Side-chain changes in an antibody Fv designed against Fe2+ transport system protein A

Target, Fe2+ transport system protein A from Coriobacteriia (residues given without a prefix): MTRLNEVAPGTTVRVKGVSGNVRLLTRLSSVGIMPGSTVVVRRNDKHRPVLVFERDTLLAINREEAQHIEVEEVA

Starting Fv (heavy chain H: and light chain L:, each numbered sequentially): VH: EVQLVQSGAEVKKPGESLKISCKGSGYTNKIRILSWVRQMPGKGLEWMGFIFFNYLYTNYAPSFQGQVTISADKSISTAYLQWSSLKASDTAMYYCARLTTDDDGVIFDSWGQGTLVTVSS VL: DIQMTQSPSSLSASVGDRVTITCRASQSISNELAWYQQKPGKAPKLLIYAASRLFSGVPSRFSGSGSGTDFTLTISSLQPEDFATYYCQQTLSDSYTFGQGTKVEIK

Every structure and binding outcome described here was predicted by computation rather than measured.

Round 1. The change H:Y57I, in CDR-H2, raised predicted affinity over the starting design. H:Tyr57 had rested against Ser19 and Leu25 of the target, whereas isoleucine kept Leu25 and exchanged Ser19 for the strand residue Val18. A compact aliphatic side chain probably suited this hydrophobic pair better than a large phenol ring did. The change was carried forward.

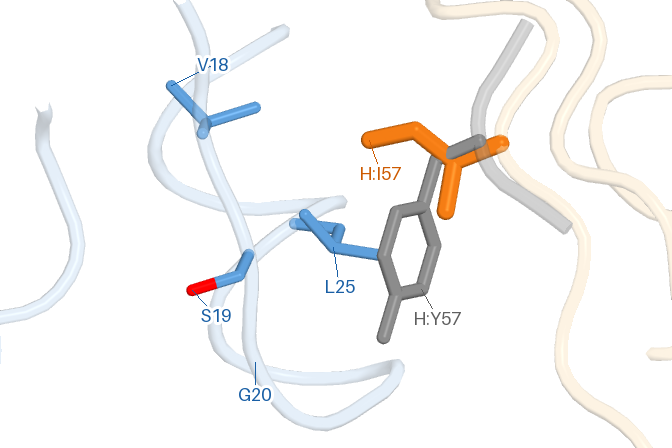
H:Y57I beside target Val18, Ser19, Gly20 and Leu25, with the old side chain gray, the new one orange and target residues blue. In every panel, a dashed line is a polar contact in that particular model; a bond that most other predictions lack is treated as absent in the text.

Round 2. With H:Y55S, also in CDR-H2, the Fv scored far below the best design so far. H:Tyr55 had lain against Val18, Leu25, Ser29, Met34 and Pro35 and formed hydrogen bonds to the backbone of Ser29 and Ile33. The serine variant could not be placed reliably on the target. Serine retains a hydroxyl but presumably lacked the reach and surface area to fill this site. Tyrosine was kept.

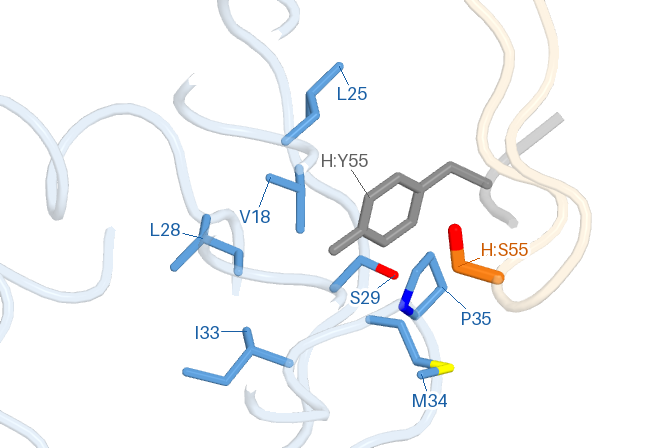
H:Y55S with target residues including Val18, Leu25, Ser29 and Ile33.

Round 3. A predicted gain followed from H:T101V in CDR-H3. H:Thr101 had contacted Val22, and valine touched both Val22 and Thr26, one helical turn apart. Replacing a hydroxyl with a methyl group likely improved the fit to this helix face. Elsewhere, H:Phe52 reached Val22, and the backbones of L:Thr91 and L:Leu92 formed hydrogen bonds to Arg23, so part of the benefit may have been indirect. Valine was adopted.

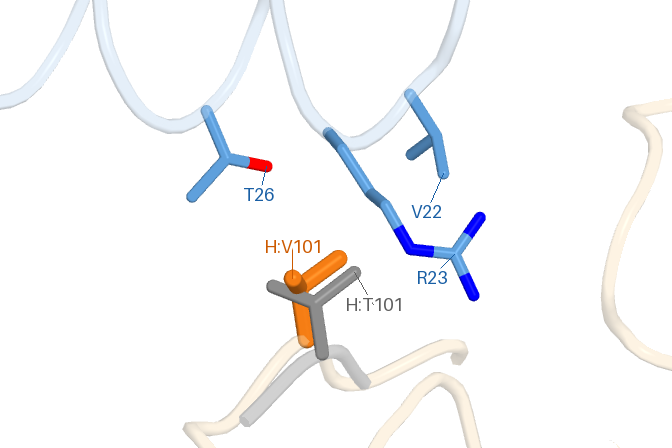
H:T101V beside target Val22, Arg23 and Thr26.

Round 4. The CDR-H2 change H:F52I underperformed the best design so far in silico. The ring of H:Phe52 had spanned Val22, Leu25, Thr26 and Ser29 along the target helix, but isoleucine reached only Leu25. H:Ile31 gained a contact with Thr26 and H:Tyr55 a hydrogen bond to the Leu25 backbone, yet these apparently did not make up for the broad aromatic face. The change was dropped.

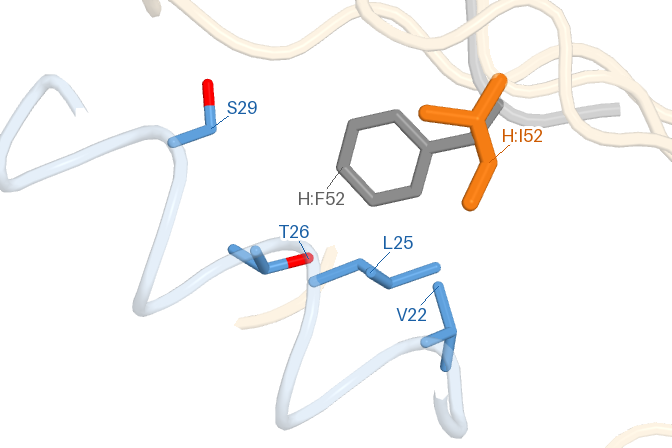
H:F52I with target Val22, Leu25, Thr26 and Ser29.

Round 5. L:D94E, in CDR-L3, left predicted affinity essentially unchanged. Like aspartate, glutamate sat against Asn21 and Val22 and made a hydrogen bond to the Val22 backbone. The site appeared to accept an extra methylene group without profiting from it, and L:Asp94 stayed.

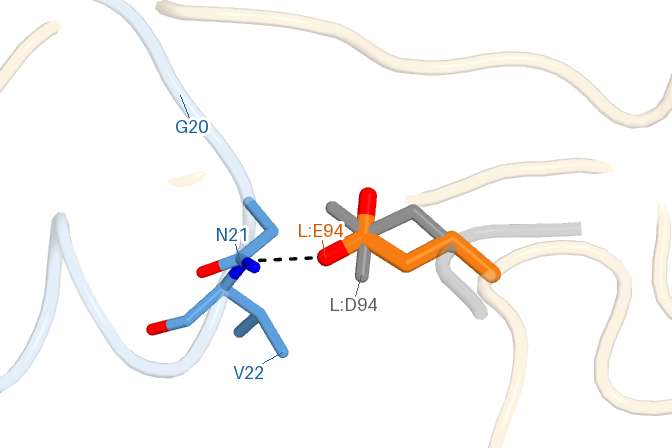
L:D94E beside target Gly20, Asn21 and Val22.

Round 6. At the next CDR-L3 position, L:S95A scored about level with the best design so far. Neither serine nor alanine made a persistent contact with the target, which probably explains why removing the hydroxyl mattered little. Serine was retained.

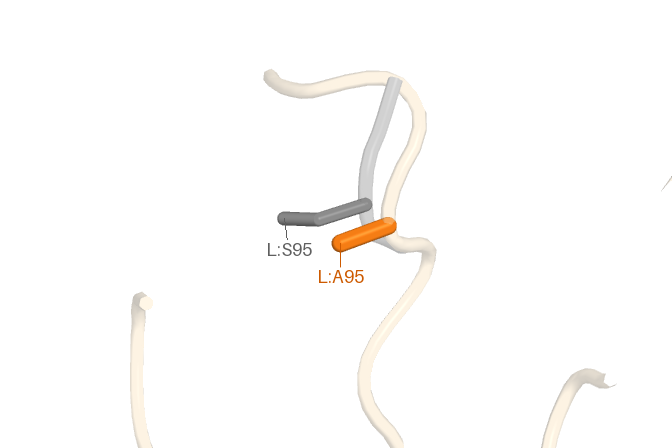
L:S95A, with no target residue near enough to be drawn.

Round 7. The modelled interaction got weaker with H:Y55F. Phenylalanine still lay against Leu25, Ser29, Met34 and Pro35, but lost Val18 and the hydrogen bonds to the Ser29 and Ile33 backbone. H:Phe52 also parted from Val22, and H:Ile57 from Val18. Because tyrosine and phenylalanine differ only by a hydroxyl, that group seemed to help anchor the ring where the target helix gives way to a loop. The change was not kept.

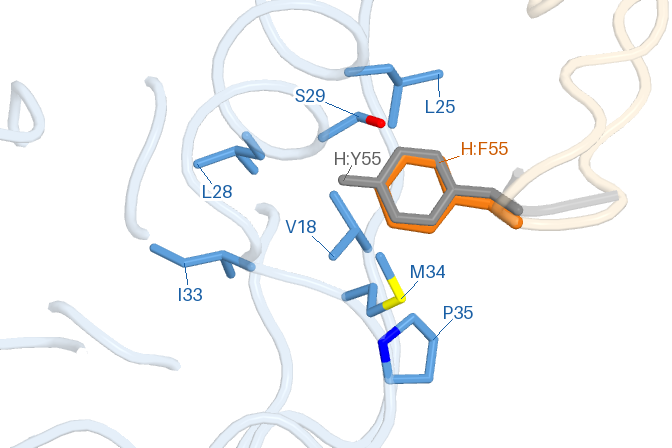
H:Y55F with target residues including Ser29, Ile33, Met34 and Pro35.

Round 8. L:Y96F, in CDR-L3, outperformed the best design so far in silico. Both the old and the new ring only grazed Val22, and the one difference elsewhere was that H:Phe52 lost its contact with Val22. The contacts therefore did not explain the gain. L:Phe96 was carried forward.

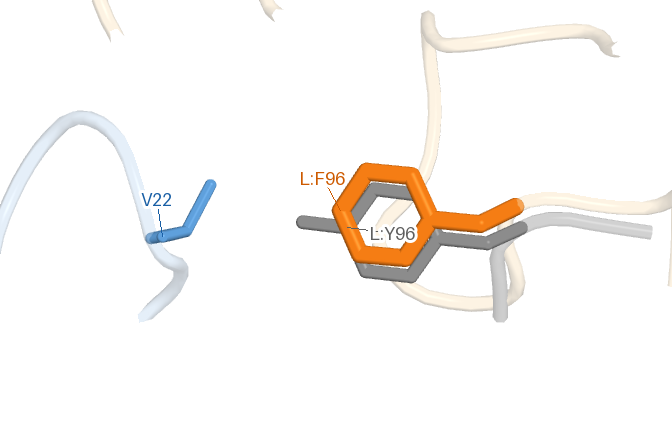
L:Y96F beside target Val22.

Round 9. H:F52P produced a large predicted loss. H:Phe52 had covered Leu25, Thr26 and Ser29, and with proline no dependable binding arrangement emerged. Proline removes the aromatic surface and restricts the backbone, and either effect could have unsettled CDR-H2. Phenylalanine remained.

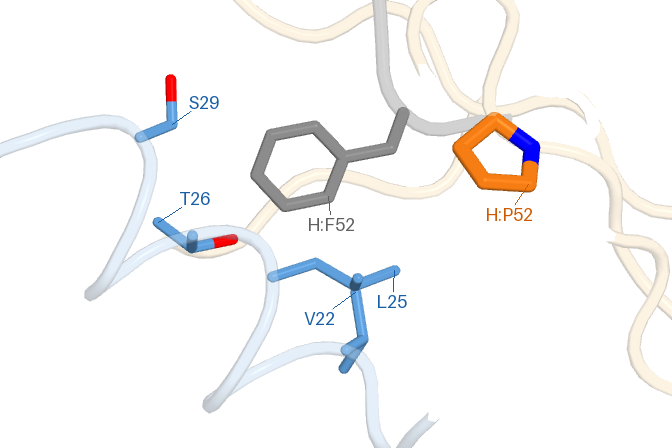
H:F52P with target Val22, Leu25, Thr26 and Ser29.

Round 10. Predicted affinity fell with H:Y55H. Histidine kept Ser29, Met34 and Pro35 but gave up Val18, Leu25 and the backbone hydrogen bonds that tyrosine had made. The neighbouring H:Asn54 lost its hydrogen bond to Ser29 and its contact with Met34, although H:Phe50 picked up Leu25. The smaller, more polar ring was probably unable to bridge the hydrophobic side chains and the target backbone. The change was discarded.

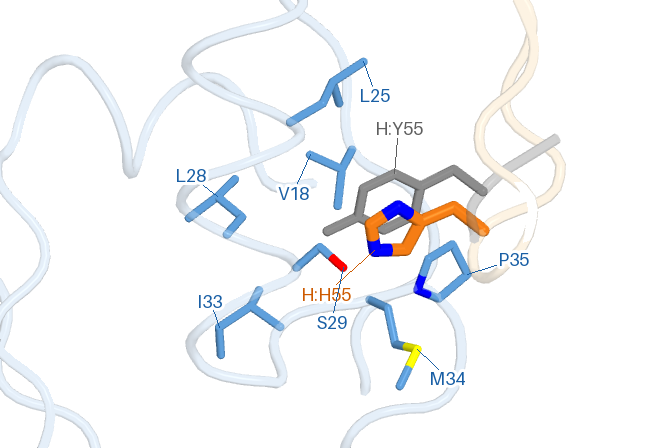
H:Y55H with target residues including Val18, Leu25, Ser29 and Met34.

Round 11. H:Y55F, now made in the design carrying L:Phe96, scored below the best design so far. This time the ring preserved all of tyrosine's packing partners, including Val18, while the hydrogen bonds to the Ser29 and Ile33 backbone were again absent. H:Ile33 also lost touch with Val22, and H:Asn54 with Met34. The result strengthened the inference that the hydroxyl contributed something beyond ring packing. Tyrosine stayed in place.

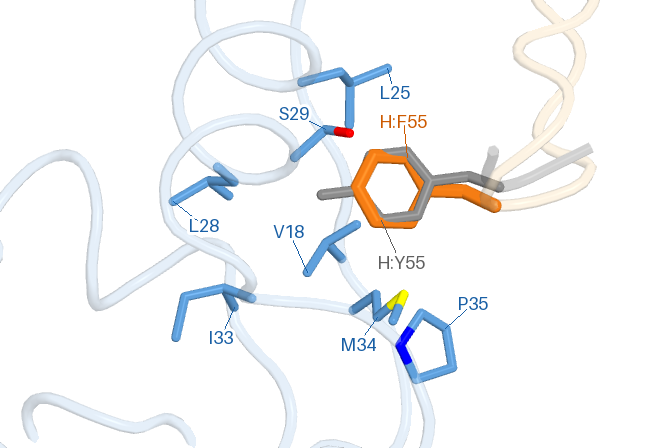
H:Y55F with target residues including Val18, Leu25, Ser29 and Ile33.

Round 12. H:N54Q and H:I57V, made together in CDR-H2, strengthened the modelled interaction. H:Gln54 kept the hydrogen bond that asparagine had made to Ser29, and leaned on that residue instead of Met34. H:Val57 held Leu25 but no longer reached Val18. Around them, H:Phe50 gained Leu25, and new hydrogen bonds joined H:Tyr55 to the Leu28 backbone and H:Asn59 to the Gly20 backbone. H:Tyr55 lost its contact with Met34, as did H:Val101 with Arg23. A longer amide and a shorter aliphatic side chain may have let the loop settle more favorably, but neither change could be credited alone. Both were carried forward.

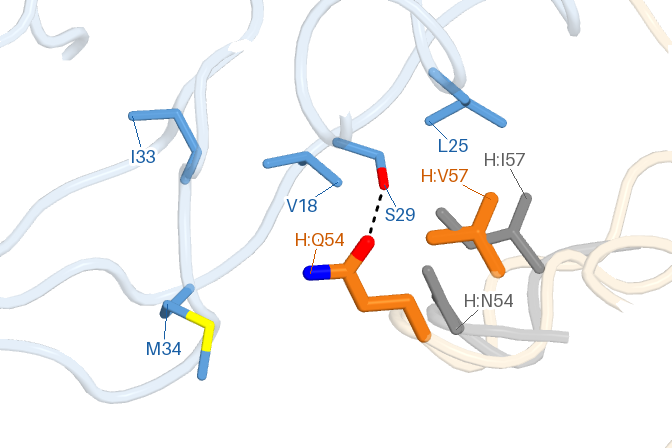
H:N54Q and H:I57V with target Val18, Leu25, Ser29, Ile33 and Met34.

Round 13. When H:Y55S was applied to this updated design, predicted affinity fell steeply. Tyrosine had contacted Val18, Leu25, Leu28, Ser29 and Pro35, with hydrogen bonds to the backbone of Leu28, Ser29 and Ile33. Serine touched only Met34. H:Gln54 lost its hydrogen bond to Ser29, and H:Ile33 its contact with Val22. New contacts of H:Phe52 with Val22, H:Gln54 with Met34 and H:Val57 with Pro35 suggested that the loop shifted without replacing the missing ring. The change was rejected.

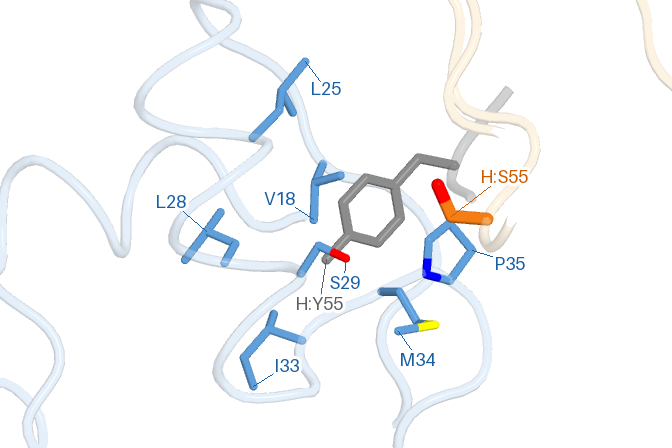
H:Y55S with target residues including Leu28, Ser29, Ile33 and Met34.

Round 14. H:F52I, tried alongside the retained H:Gln54 and H:Val57, scored far below the best design so far. Isoleucine again held only Leu25, giving up Thr26 and Ser29. H:Phe50 lost Leu25, and the hydrogen bonds from H:Gln54 to Ser29 and from H:Tyr55 to the Leu28 backbone disappeared. H:Tyr55 instead bonded to the Leu25 backbone and touched Met34. The penalty exceeded that in round 4, perhaps because the arrangement reached in round 12 relied on the phenyl ring. H:Phe52 was kept.

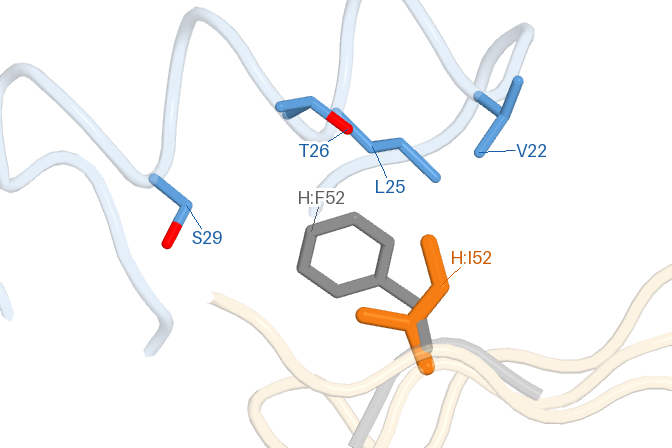
H:F52I beside target Val22, Leu25, Thr26 and Ser29.

Round 15. In the same background, H:F52P made the modelled interaction much weaker. Where phenylalanine had covered Leu25, Thr26 and Ser29, proline scarcely reached Leu25. H:Ile31 took up contacts with those residues, but H:Ile33 left Val22, and the hydrogen bonds of H:Gln54 to Ser29 and H:Tyr55 to the Leu28 backbone were lost. Covering the helix from another position apparently could not substitute for the ring. Proline was not adopted.

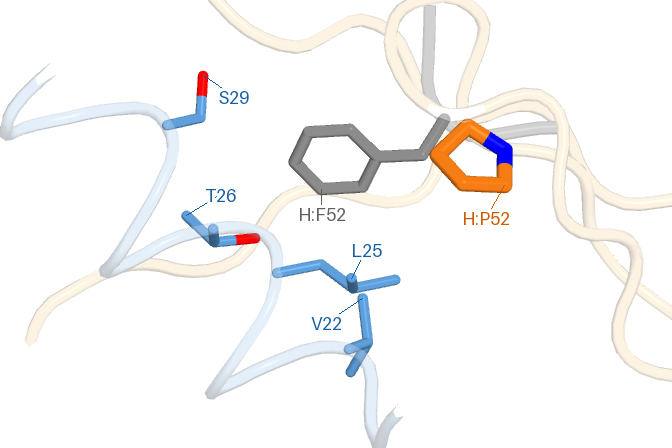
H:F52P beside target Val22, Leu25, Thr26 and Ser29.

Round 16. L:E32D, in CDR-L1, gave no clear predicted gain or loss. Aspartate preserved the salt bridge that glutamate had made with Arg23, and H:Val101 regained contact with that arginine. Either side-chain length seemed adequate to present the negative charge. L:Glu32 was retained.

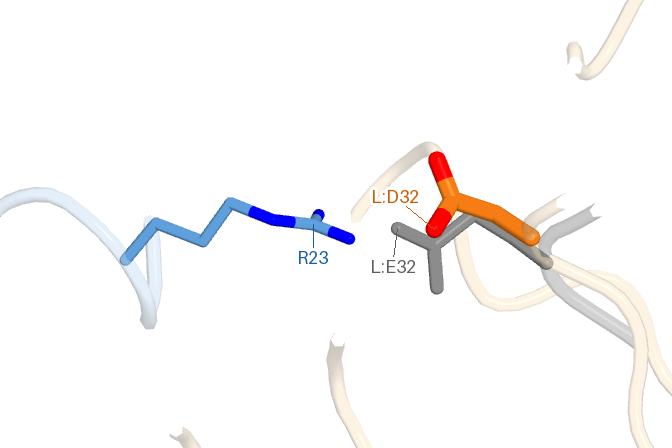
L:E32D beside target Arg23.

The best design overall was that from round 12. It differed from the start by H:N54Q, H:Y57V, H:T101V and L:Y96F, scored far above the starting design and had a confidently predicted interface.

Final Fv: VH: EVQLVQSGAEVKKPGESLKISCKGSGYTNKIRILSWVRQMPGKGLEWMGFIFFQYLVTNYAPSFQGQVTISADKSISTAYLQWSSLKASDTAMYYCARLTVDDDGVIFDSWGQGTLVTVSS VL: DIQMTQSPSSLSASVGDRVTITCRASQSISNELAWYQQKPGKAPKLLIYAASRLFSGVPSRFSGSGSGTDFTLTISSLQPEDFATYYCQQTLSDSFTFGQGTKVEIK

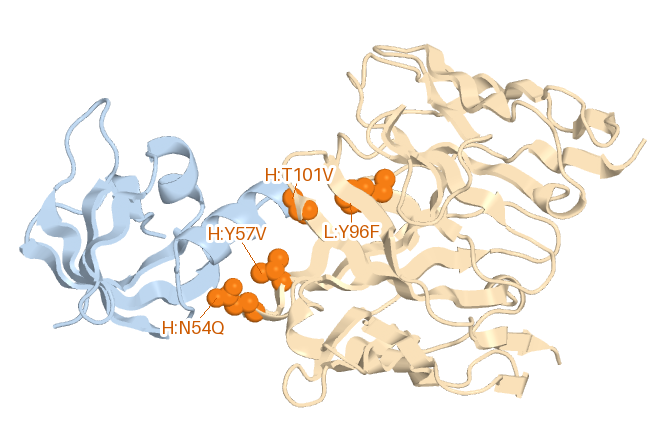
The whole final complex, with the target pale blue, the binder pale orange and the side chains that differ from the start shown as orange spheres.

Taken together, the predictions favored a binder that covered the target's helical face from Val22 to Ser29 with nonpolar side chains and made hydrogen bonds to the backbone at either end. Two aromatic residues in CDR-H2 were central. H:55 called for tyrosine, whose ring lay among Val18, Leu25, Leu28, Ser29 and Pro35 and whose hydroxyl probably secured it to the target backbone. Phenylalanine and histidine brought predicted losses there, and serine much larger ones. H:52 called for the broad ring of phenylalanine across Leu25, Thr26 and Ser29, which neither isoleucine nor proline could replace.

Beside this core, the predictions favored compact aliphatic residues: valine over threonine at H:101, and isoleucine over tyrosine at H:57. Valine at H:57 was assessed only together with glutamine at H:54, a pairing that scored higher still. Phenylalanine was preferred to tyrosine at L:96 for no evident structural reason. In the final model, H:Ile33, H:Phe50 and H:Leu99 also surrounded Val22, H:Arg32 bonded to Ser29 and H:Asn59 to the Gly20 backbone, although none of these positions was varied.

Target Arg23 was met by an acidic side chain at L:32, the backbones of L:Thr91 and L:Leu92, and H:Val106. Aspartate and glutamate served about equally at L:32 and at L:94, and L:95 tolerated alanine. What the predictions argued against was removing the ring at H:52, or either the ring or the hydroxyl at H:55.